Ranking nanobody variants against an aspartate carbamoyltransferase regulatory chain

The target is the regulatory chain of aspartate carbamoyltransferase (UniProt Q9YBD5).

Target sequence: MEGEGLLVRKIRSGVVIDHIPPGRAFTMLKALGLLPPRGYRWRIAVVINAESSKLGRKDILKIEGYKPRQRDLEVLGIIAPGATFNVIEDYKVVEKVKLKLPEESQGVLRCPNPTCITRKEREKAVSKMVLVSQDPPAYRCVYCGTTVMGDEIHDLISP

Starting nanobody: EVQLVESGGGVVQPGGSLRLSCAASGFWFSEYGMSWVRQAPGKGPEWVSSIFSNAGRTYYADSVKGRFTISRDNSKNTLYLQMNSLRPEDTALYYCAKDQFSWAKHDWSSQGTLVTVSS

In silico complex, binder last:
Amino acid sequence: MEGEGLLVRKIRSGVVIDHIPPGRAFTMLKALGLLPPRGYRWRIAVVINAESSKLGRKDILKIEGYKPRQRDLEVLGIIAPGATFNVIEDYKVVEKVKLKLPEESQGVLRCPNPTCITRKEREKAVSKMVLVSQDPPAYRCVYCGTTVMGDEIHDLISP
Amino acid sequence: EVQLVESGGGVVQPGGSLRLSCAASGFWFSEYGMSWVRQAPGKGPEWVSSIFSNAGRTYYADSVKGRFTISRDNSKNTLYLQMNSLRPEDTALYYCAKDQFSWAKHDWSSQGTLVTVSS
């Protein structure tokens, strides 16, 4: 019965990200390096604007065969804090994680200030951004003090 | 395949204006920040300007600030650079680049558009 009501069939293995705020599914794919055309090597299902008892409306990502990388939780937590990251094996959830805004990001969020020391390749400085607000989300660069908030943060994620 | 095609270059007198366009295809333009980069003859690449994916924030090199305006139209997959008060030192081949942080060749177009400022 459960499979008859699904918009997309269950996957045997991979990752399912649920409770994504509406409009962020493609930003998440970009951050994972899975937007088309590169994403065409993967079986990916994107559900946009589905009903959600938790959020009213949501997006869902199902990525068949994807092996989660260590940085994925940080990256996706920046984009969709509160979303549910599920690891699937043999059609069953074997791990479930609630995504969170990281308190700090080193090497993942880049500073947008073009004169920041972290933008100068010869300096070898790795970006470090620290969380300064949860709602709205905001990060500050530890080197130059530049602060970014809201959806701007998503552009700063390293590939 | 990612394609970036610049246009709008030409020869102009000092103090003149030009508007460059960059037509983008083969990727999700609205999900990426974009940049303009230029390369004068015999010199290395110089970053000119960057714009966020939603056009909410822009950055400029000091050498062009106040004279150049970057913009984008996500519905047309097009990036623009309005260049006013042009100077001889603005003479360069101008390239658009995917991502506001990358200087790698694979993020640039293969052609660019030539701007020549001379009397």
């Amino acid at each position: 019965m459960e499979g008859e009501g699904l918009l997309v069939r269950k996957i045997r293995s991979g990752v399912v990200i649920d409770h994504i705020p509406p409009g962020r599914a493609f930003t998440m794919l970009k951050a994972l390096g899975l937007l088309p055309p590169r994403g065409y090597r993967w079986r990916i299902a994107v559900v946009i604007n589905a009903e959600s008892s938790k959020l009213g409306r949501k997006d869902i990502l199902k990525i068949e065969g994807y092996k989660p990388r260590q940085r994925d939780l940080e990256v996706l937590g920046i984009i969709a804090p509160g979303a549910t990251f599920n690891v699937i094996e043999d059609y069953k959830v074997v791990e479930k994680v609630k995504l969170k805004l990281p308190e700090e990001s080193q090497g993942v969020l880049r500073c947008p200030n073009p004169t920041c020391i972290t933008r100068k390749e010869r300096e070898k400085a790795v970006s470090k951004m620290v969380l300064v607000s949860q709602d709205p989300p905001a990060y500050r660069c530890v080197y130059c003090g530049t602060t970014v908030m809201g959806d701007e943060i998503h552009d700063l994620i390293s590939p | 395949e990612v394609q970036l095609v610049e246009s709008g270059g030409g020869v102009v007198q000092p103090g003149g204006s030009l508007r460059l366009s960059c037509a983008a295809s083969g990727f999700w333009f609205s999900e990426y920040g974009m940049s303009w980069v230029r390369q004068a003859p015999g010199k290395g690449p110089e970053w000119v300007s960057s714009i966020f994916s939603n056009a909410g924030r822009t950055y400029y090199a000091d050498s062009v600030k106040g004279r150049f305006t970057i913009s984008r139209d996500n519905s047309k997959n097009t990036l623009y650079l309005q260049m006013n008060s042009l100077r001889p030192e603005d003479t360069a081949l101008y390239y658009c680049a995917k991502d506001q942080f990358s200087w790698a060749k694979h993020d640039w177009s293969s052609q660019g558009t030539l701007v020549t400022v001379s009397s």

Every structure here is a computer prediction, and every outcome is calculated from the modelled interface rather than measured.

1. G33T reduces predicted binding. The nanobody's G33 only grazes D155, in a helix of the target, and threonine reaches it with a hydrogen bond. Contacts also appear with target L35 and E121, but the nanobody's F52 and F101 both lose touch with target P112, and F101 leaves C111 too. That lost loop packing may outweigh the new bond. The starting design remains the current lead.

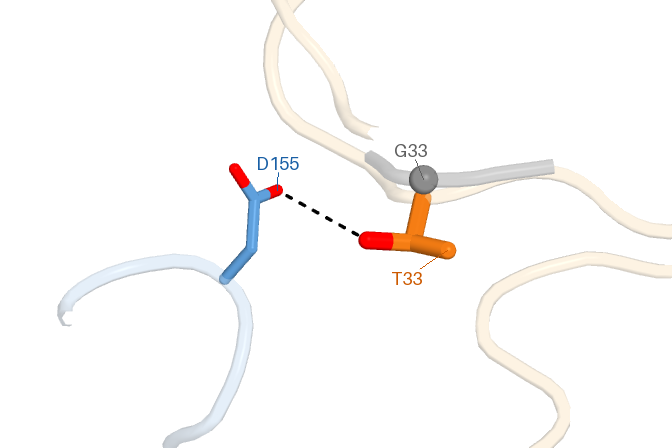
G33T beside target D155, with the old side chain in gray, the new one in orange and target residues in blue. Throughout, dashed lines are the polar contacts of just the one model drawn; a bond that most other predictions lack is treated as absent in the text.

2. With S53G, predicted binding is sharply reduced. In the current lead, S53 hydrogen-bonds to target D155 through both its backbone and its side chain. Glycine removes the hydroxyl and makes the backbone more flexible, which could undo that arrangement. The variant has no reliably placed complex, so this explanation rests on the old contacts alone.

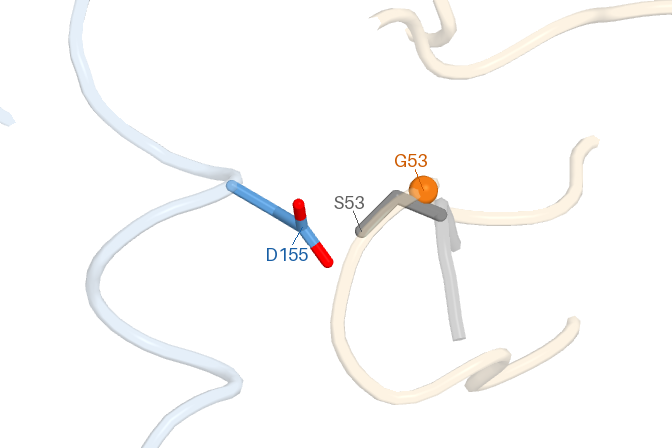
The S53G change, shown with target D155.

3. G33V leaves predicted binding essentially unchanged. Valine rests against target D155, which glycine hardly reaches, and the nanobody's D99 and S102 add hydrogen bonds to target R110 and R119, respectively. Meanwhile, F52 loses target P112 and F101 loses target C111. The gains and losses appear to cancel, and the current lead keeps its glycine.

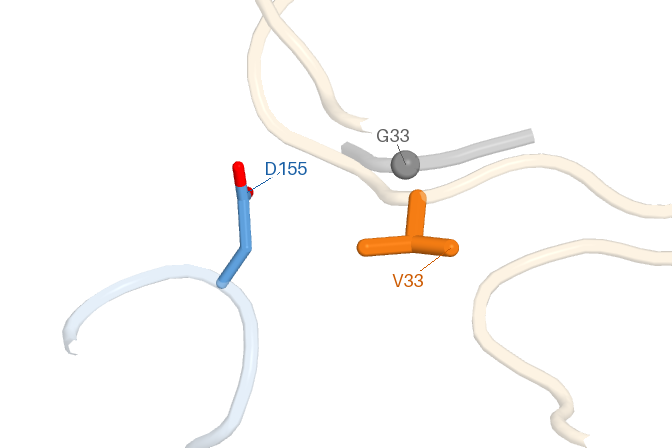
The G33V change next to target D155.

4. Predicted binding is greatly reduced by R57H. The nanobody's R57 forms a salt bridge with target E152, on the same helical stretch as D155. Histidine is shorter and mostly uncharged at neutral pH, so it probably cannot replace that pairing. Its own contacts are unknown, because the modelled docking is too uncertain to read.

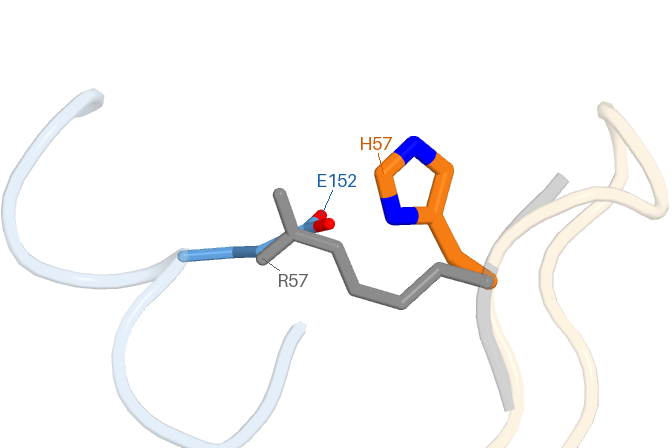
R57H and target E152, with the previous nanobody overlaid on the variant's pose.

5. G33A slightly improves predicted binding. Alanine's methyl group settles against target D155, and the nanobody's R57 adds packing against target E152, while E31 loses target L35 and F101 loses target C111. Taken with the threonine and valine results, this suggests a small space where a methyl helps and a branched side chain brings no net benefit. G33A is carried into the current lead.

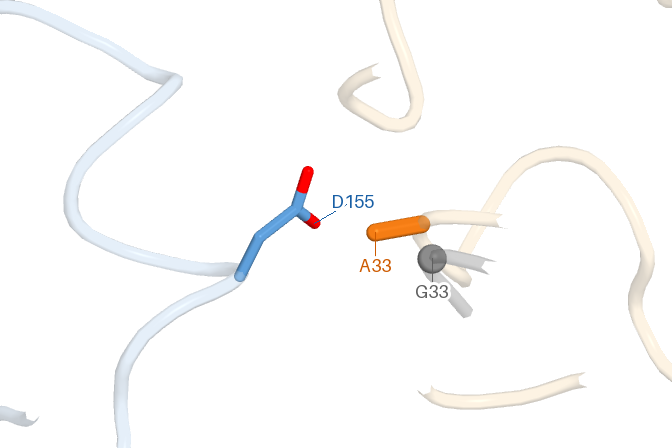
The G33A change alongside target D155.

6. F52I+A55Q reduces predicted binding by a wide margin. In the current lead, F52 lies against target P112, E152 and L156, whereas A55 has no consistent partner. The variant finds no dependable placement on the target. Losing the broad aromatic face at position 52 is a plausible cause, but the glutamine could also be responsible.

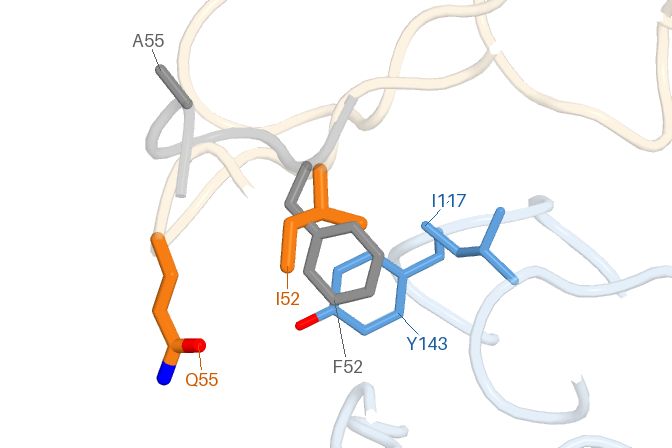
F52I+A55Q with target I117 and Y143, the previous nanobody superimposed on the variant's pose.

7. With A55S+Q100F, predicted binding is improved. Serine gives the previously idle position 55 a hydrogen bond and packing with target E152. Where Q100 only brushes target R119, F100 makes a backbone hydrogen bond to it and sets its ring against the nonpolar P112 and L156. These gains seem to outweigh the loss of the nanobody's D99 salt bridge to target R110 and its W103 contacts with target R119 and E121. Neither change is tested alone, and both join the current lead.

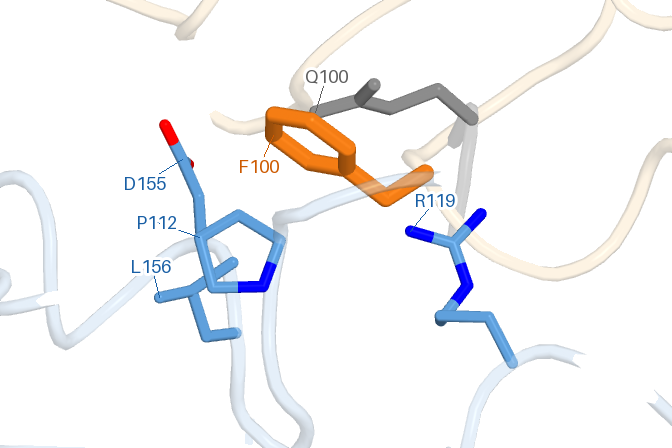
Q100F among target P112, R119, D155 and L156.

8. W28N+F101Y leaves predicted binding much reduced. The current lead's W28 covers the hydrophobic target residues F26 and L35, while its F101 sits against target R110, R119 and L156. A small, polar asparagine seems a poor substitute for tryptophan on that patch. However, the variant's pose is unreliable, and this comparison cannot separate the two changes.

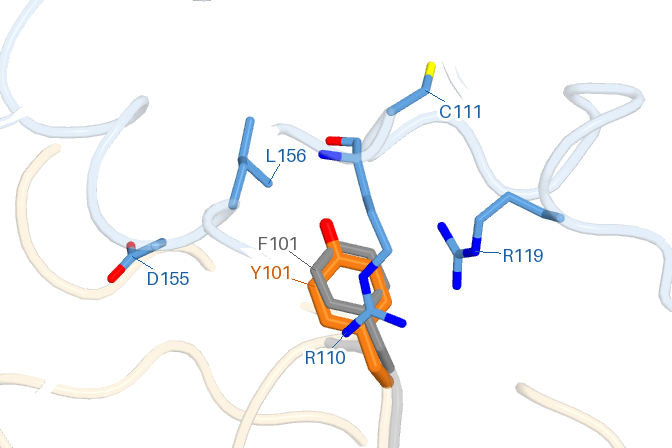
F101Y with target R110, C111, R119, D155 and L156.

9. W28E+E31S reduces predicted binding. Glutamate at position 28 gives up tryptophan's packing against target F26 and L35 and finds no stable replacement. Serine at position 31 keeps the backbone hydrogen bond to target K30 but loses the bond to T27, perhaps for lack of reach. Either loss could matter, although both variants that make position 28 polar fare poorly, consistent with a need for hydrophobic cover there.

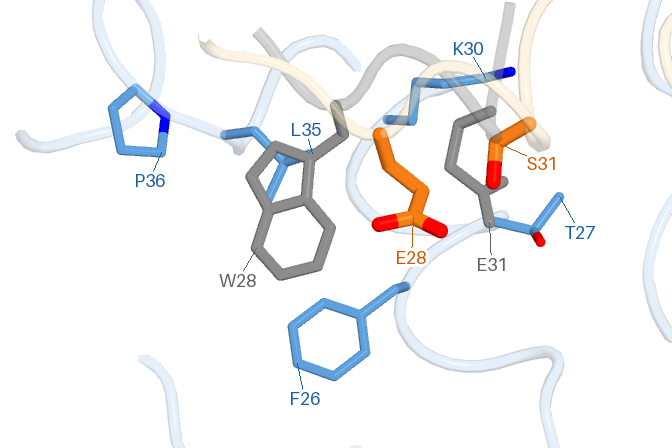
W28E+E31S facing target F26, T27, K30, L35 and P36.

10. Y59M+F101Y brings a slight improvement in predicted binding. The nanobody's Y59 spans target P112, N113 and P114, while methionine touches only P112. Y101 keeps phenylalanine's packing against target R110 and R119, drops L156, and gains a hydrogen bond to the R110 backbone. Elsewhere, A33 gains a backbone hydrogen bond to target D155, E31 rests against target T27, and F52 trades target L156 for V148. Both changes enter the current lead, with their separate contributions unknown. Since tyrosine is tolerated here, W28N looks the likelier culprit in variant 8.

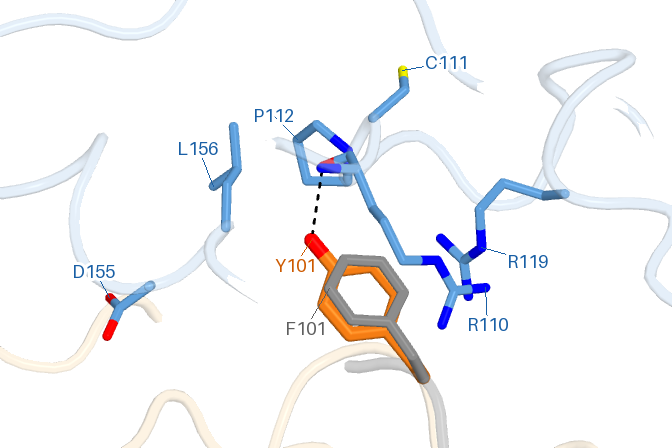
F101Y amid target R110, C111, P112, R119, D155 and L156.

11. With M59W, predicted binding is reduced. Tryptophan touches more of the target than methionine does, extending from P112 to N113, P114 and T146, and the nanobody's W28 gains a hydrogen bond to the backbone of target P36. Yet the contacts that E31, A33 and F52 gained in variant 10 disappear, with E31 and F52 now leaning on target K30 and P112. The bulky ring may shift the wider interface unfavorably. The current lead keeps M59.

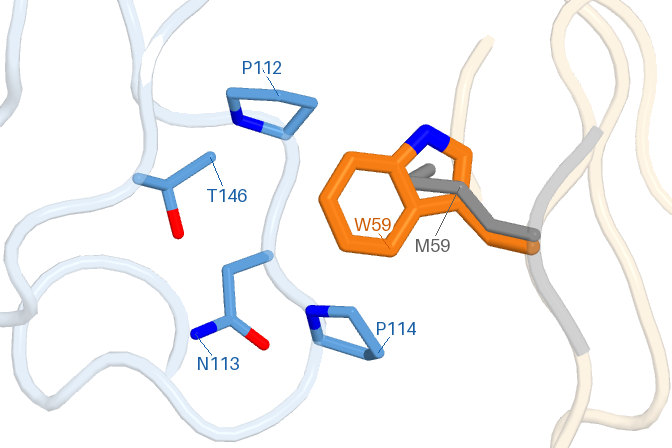
M59W against target P112, N113, P114 and T146.

12. Y32I+F52N strongly reduces predicted binding. The current lead's Y32 leans on target K30, and its F52 lies across target V148, E152 and D155. Both rings are removed at once, and no trustworthy pose emerges. As in variant 6, the result fits a need for an aromatic residue at position 52 without isolating that effect.

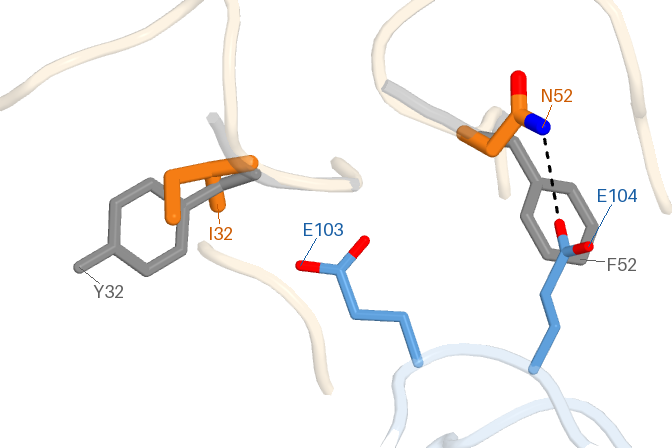
Y32I+F52N with the target's E103 and E104, the previous nanobody overlaid on the variant's pose.

13. Predicted binding is reduced by F52W. Tryptophan retains packing against target E152 and D155, swaps V148 for P112, and hydrogen-bonds to the E152 backbone. The nanobody also gains bonds from W28 to target P36 and from K105 to target E121. In exchange, A33 and R57 lose hydrogen bonds to target D155 and T147, respectively, and E31 loses its packing against target T27. The larger ring may unsettle its neighbors, so being aromatic is apparently not enough.

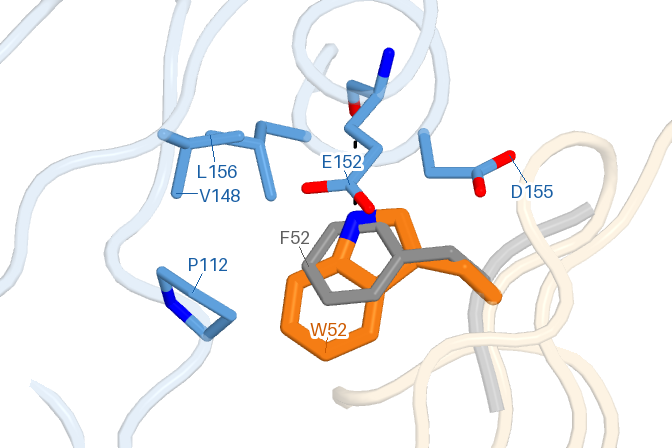
F52W shown with target P112, V148, E152, D155 and L156.

14. F52Y+A104E improves predicted binding. Tyrosine preserves phenylalanine's contacts with target V148, E152 and D155. The nanobody's A104 has no lasting contact, but glutamate there forms salt bridges with target R110 and R119, while A33 loses its backbone hydrogen bond to target D155. Charge pairing is the most visible gain, though neither change can be credited on its own. Both are kept.

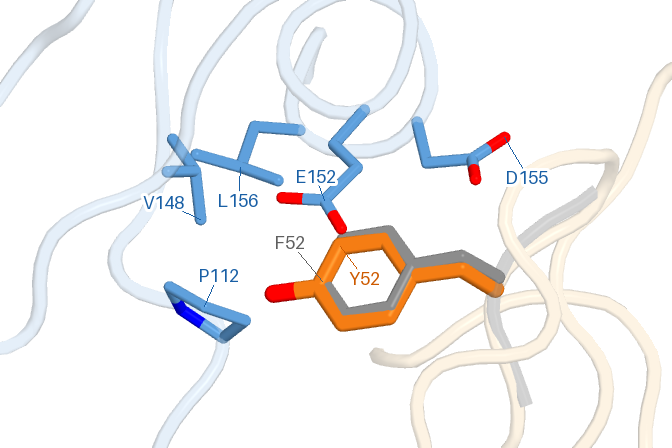
F52Y surrounded by target P112, V148, E152, D155 and L156.

Variant 14 is the best design overall. It carries G33A+F52Y+A55S+Y59M+Q100F+F101Y+A104E, its interface is modelled with confidence, and its predicted binding is greatly improved over the start.

Final nanobody: EVQLVESGGGVVQPGGSLRLSCAASGFWFSEYAMSWVRQAPGKGPEWVSSIYSNSGRTMYADSVKGRFTISRDNSKNTLYLQMNSLRPEDTALYYCAKDFYSWEKHDWSSQGTLVTVSS

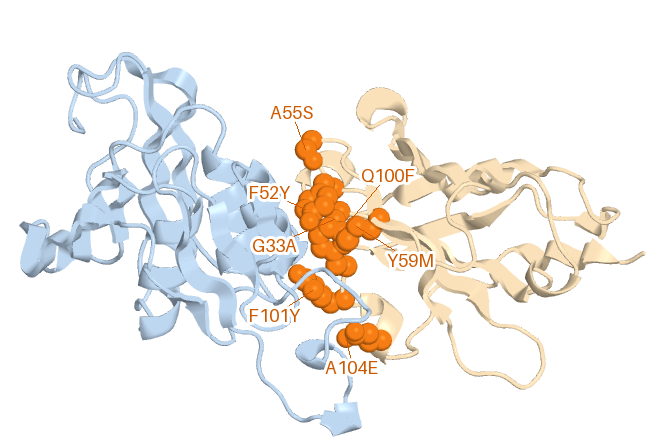
The whole final complex, with the target in pale blue, the nanobody in pale orange and side chains that differ from the start as orange spheres.

The predictions favor a binder that meets the target's acidic helix, around E152 and D155, with hydrogen bond donors and a positive charge. The nanobody's S53 and R57 have the clearest support, since S53G and R57H each sharply reduce predicted binding alone, and S55 adds a further hydroxyl. Beside them, the models prefer a small alanine at position 33 and a single aromatic ring, phenylalanine or tyrosine, at position 52.

Around the target's R110 to P114 loop and nearby L156, the favored design supplies nonpolar packing through W47, M59, F100 and Y101, and its acidic E104 pairs with target R110 and R119. At the target's F26 and L35 patch it keeps the large, hydrophobic W28, with E31 and Y32 engaging target T27 and K30. These preferences are less certain, because they come mostly from paired changes and W47 is never varied.

The predictions argue against removing the S53 hydroxyl or the R57 charge, and against threonine at position 33 or tryptophan at 52 or 59. More tentatively, they disfavor polar replacements for W28 and nonaromatic residues at 52. A larger side chain can add contacts of its own while its neighbors lose theirs, so the favored changes are those that fit the interface as a whole.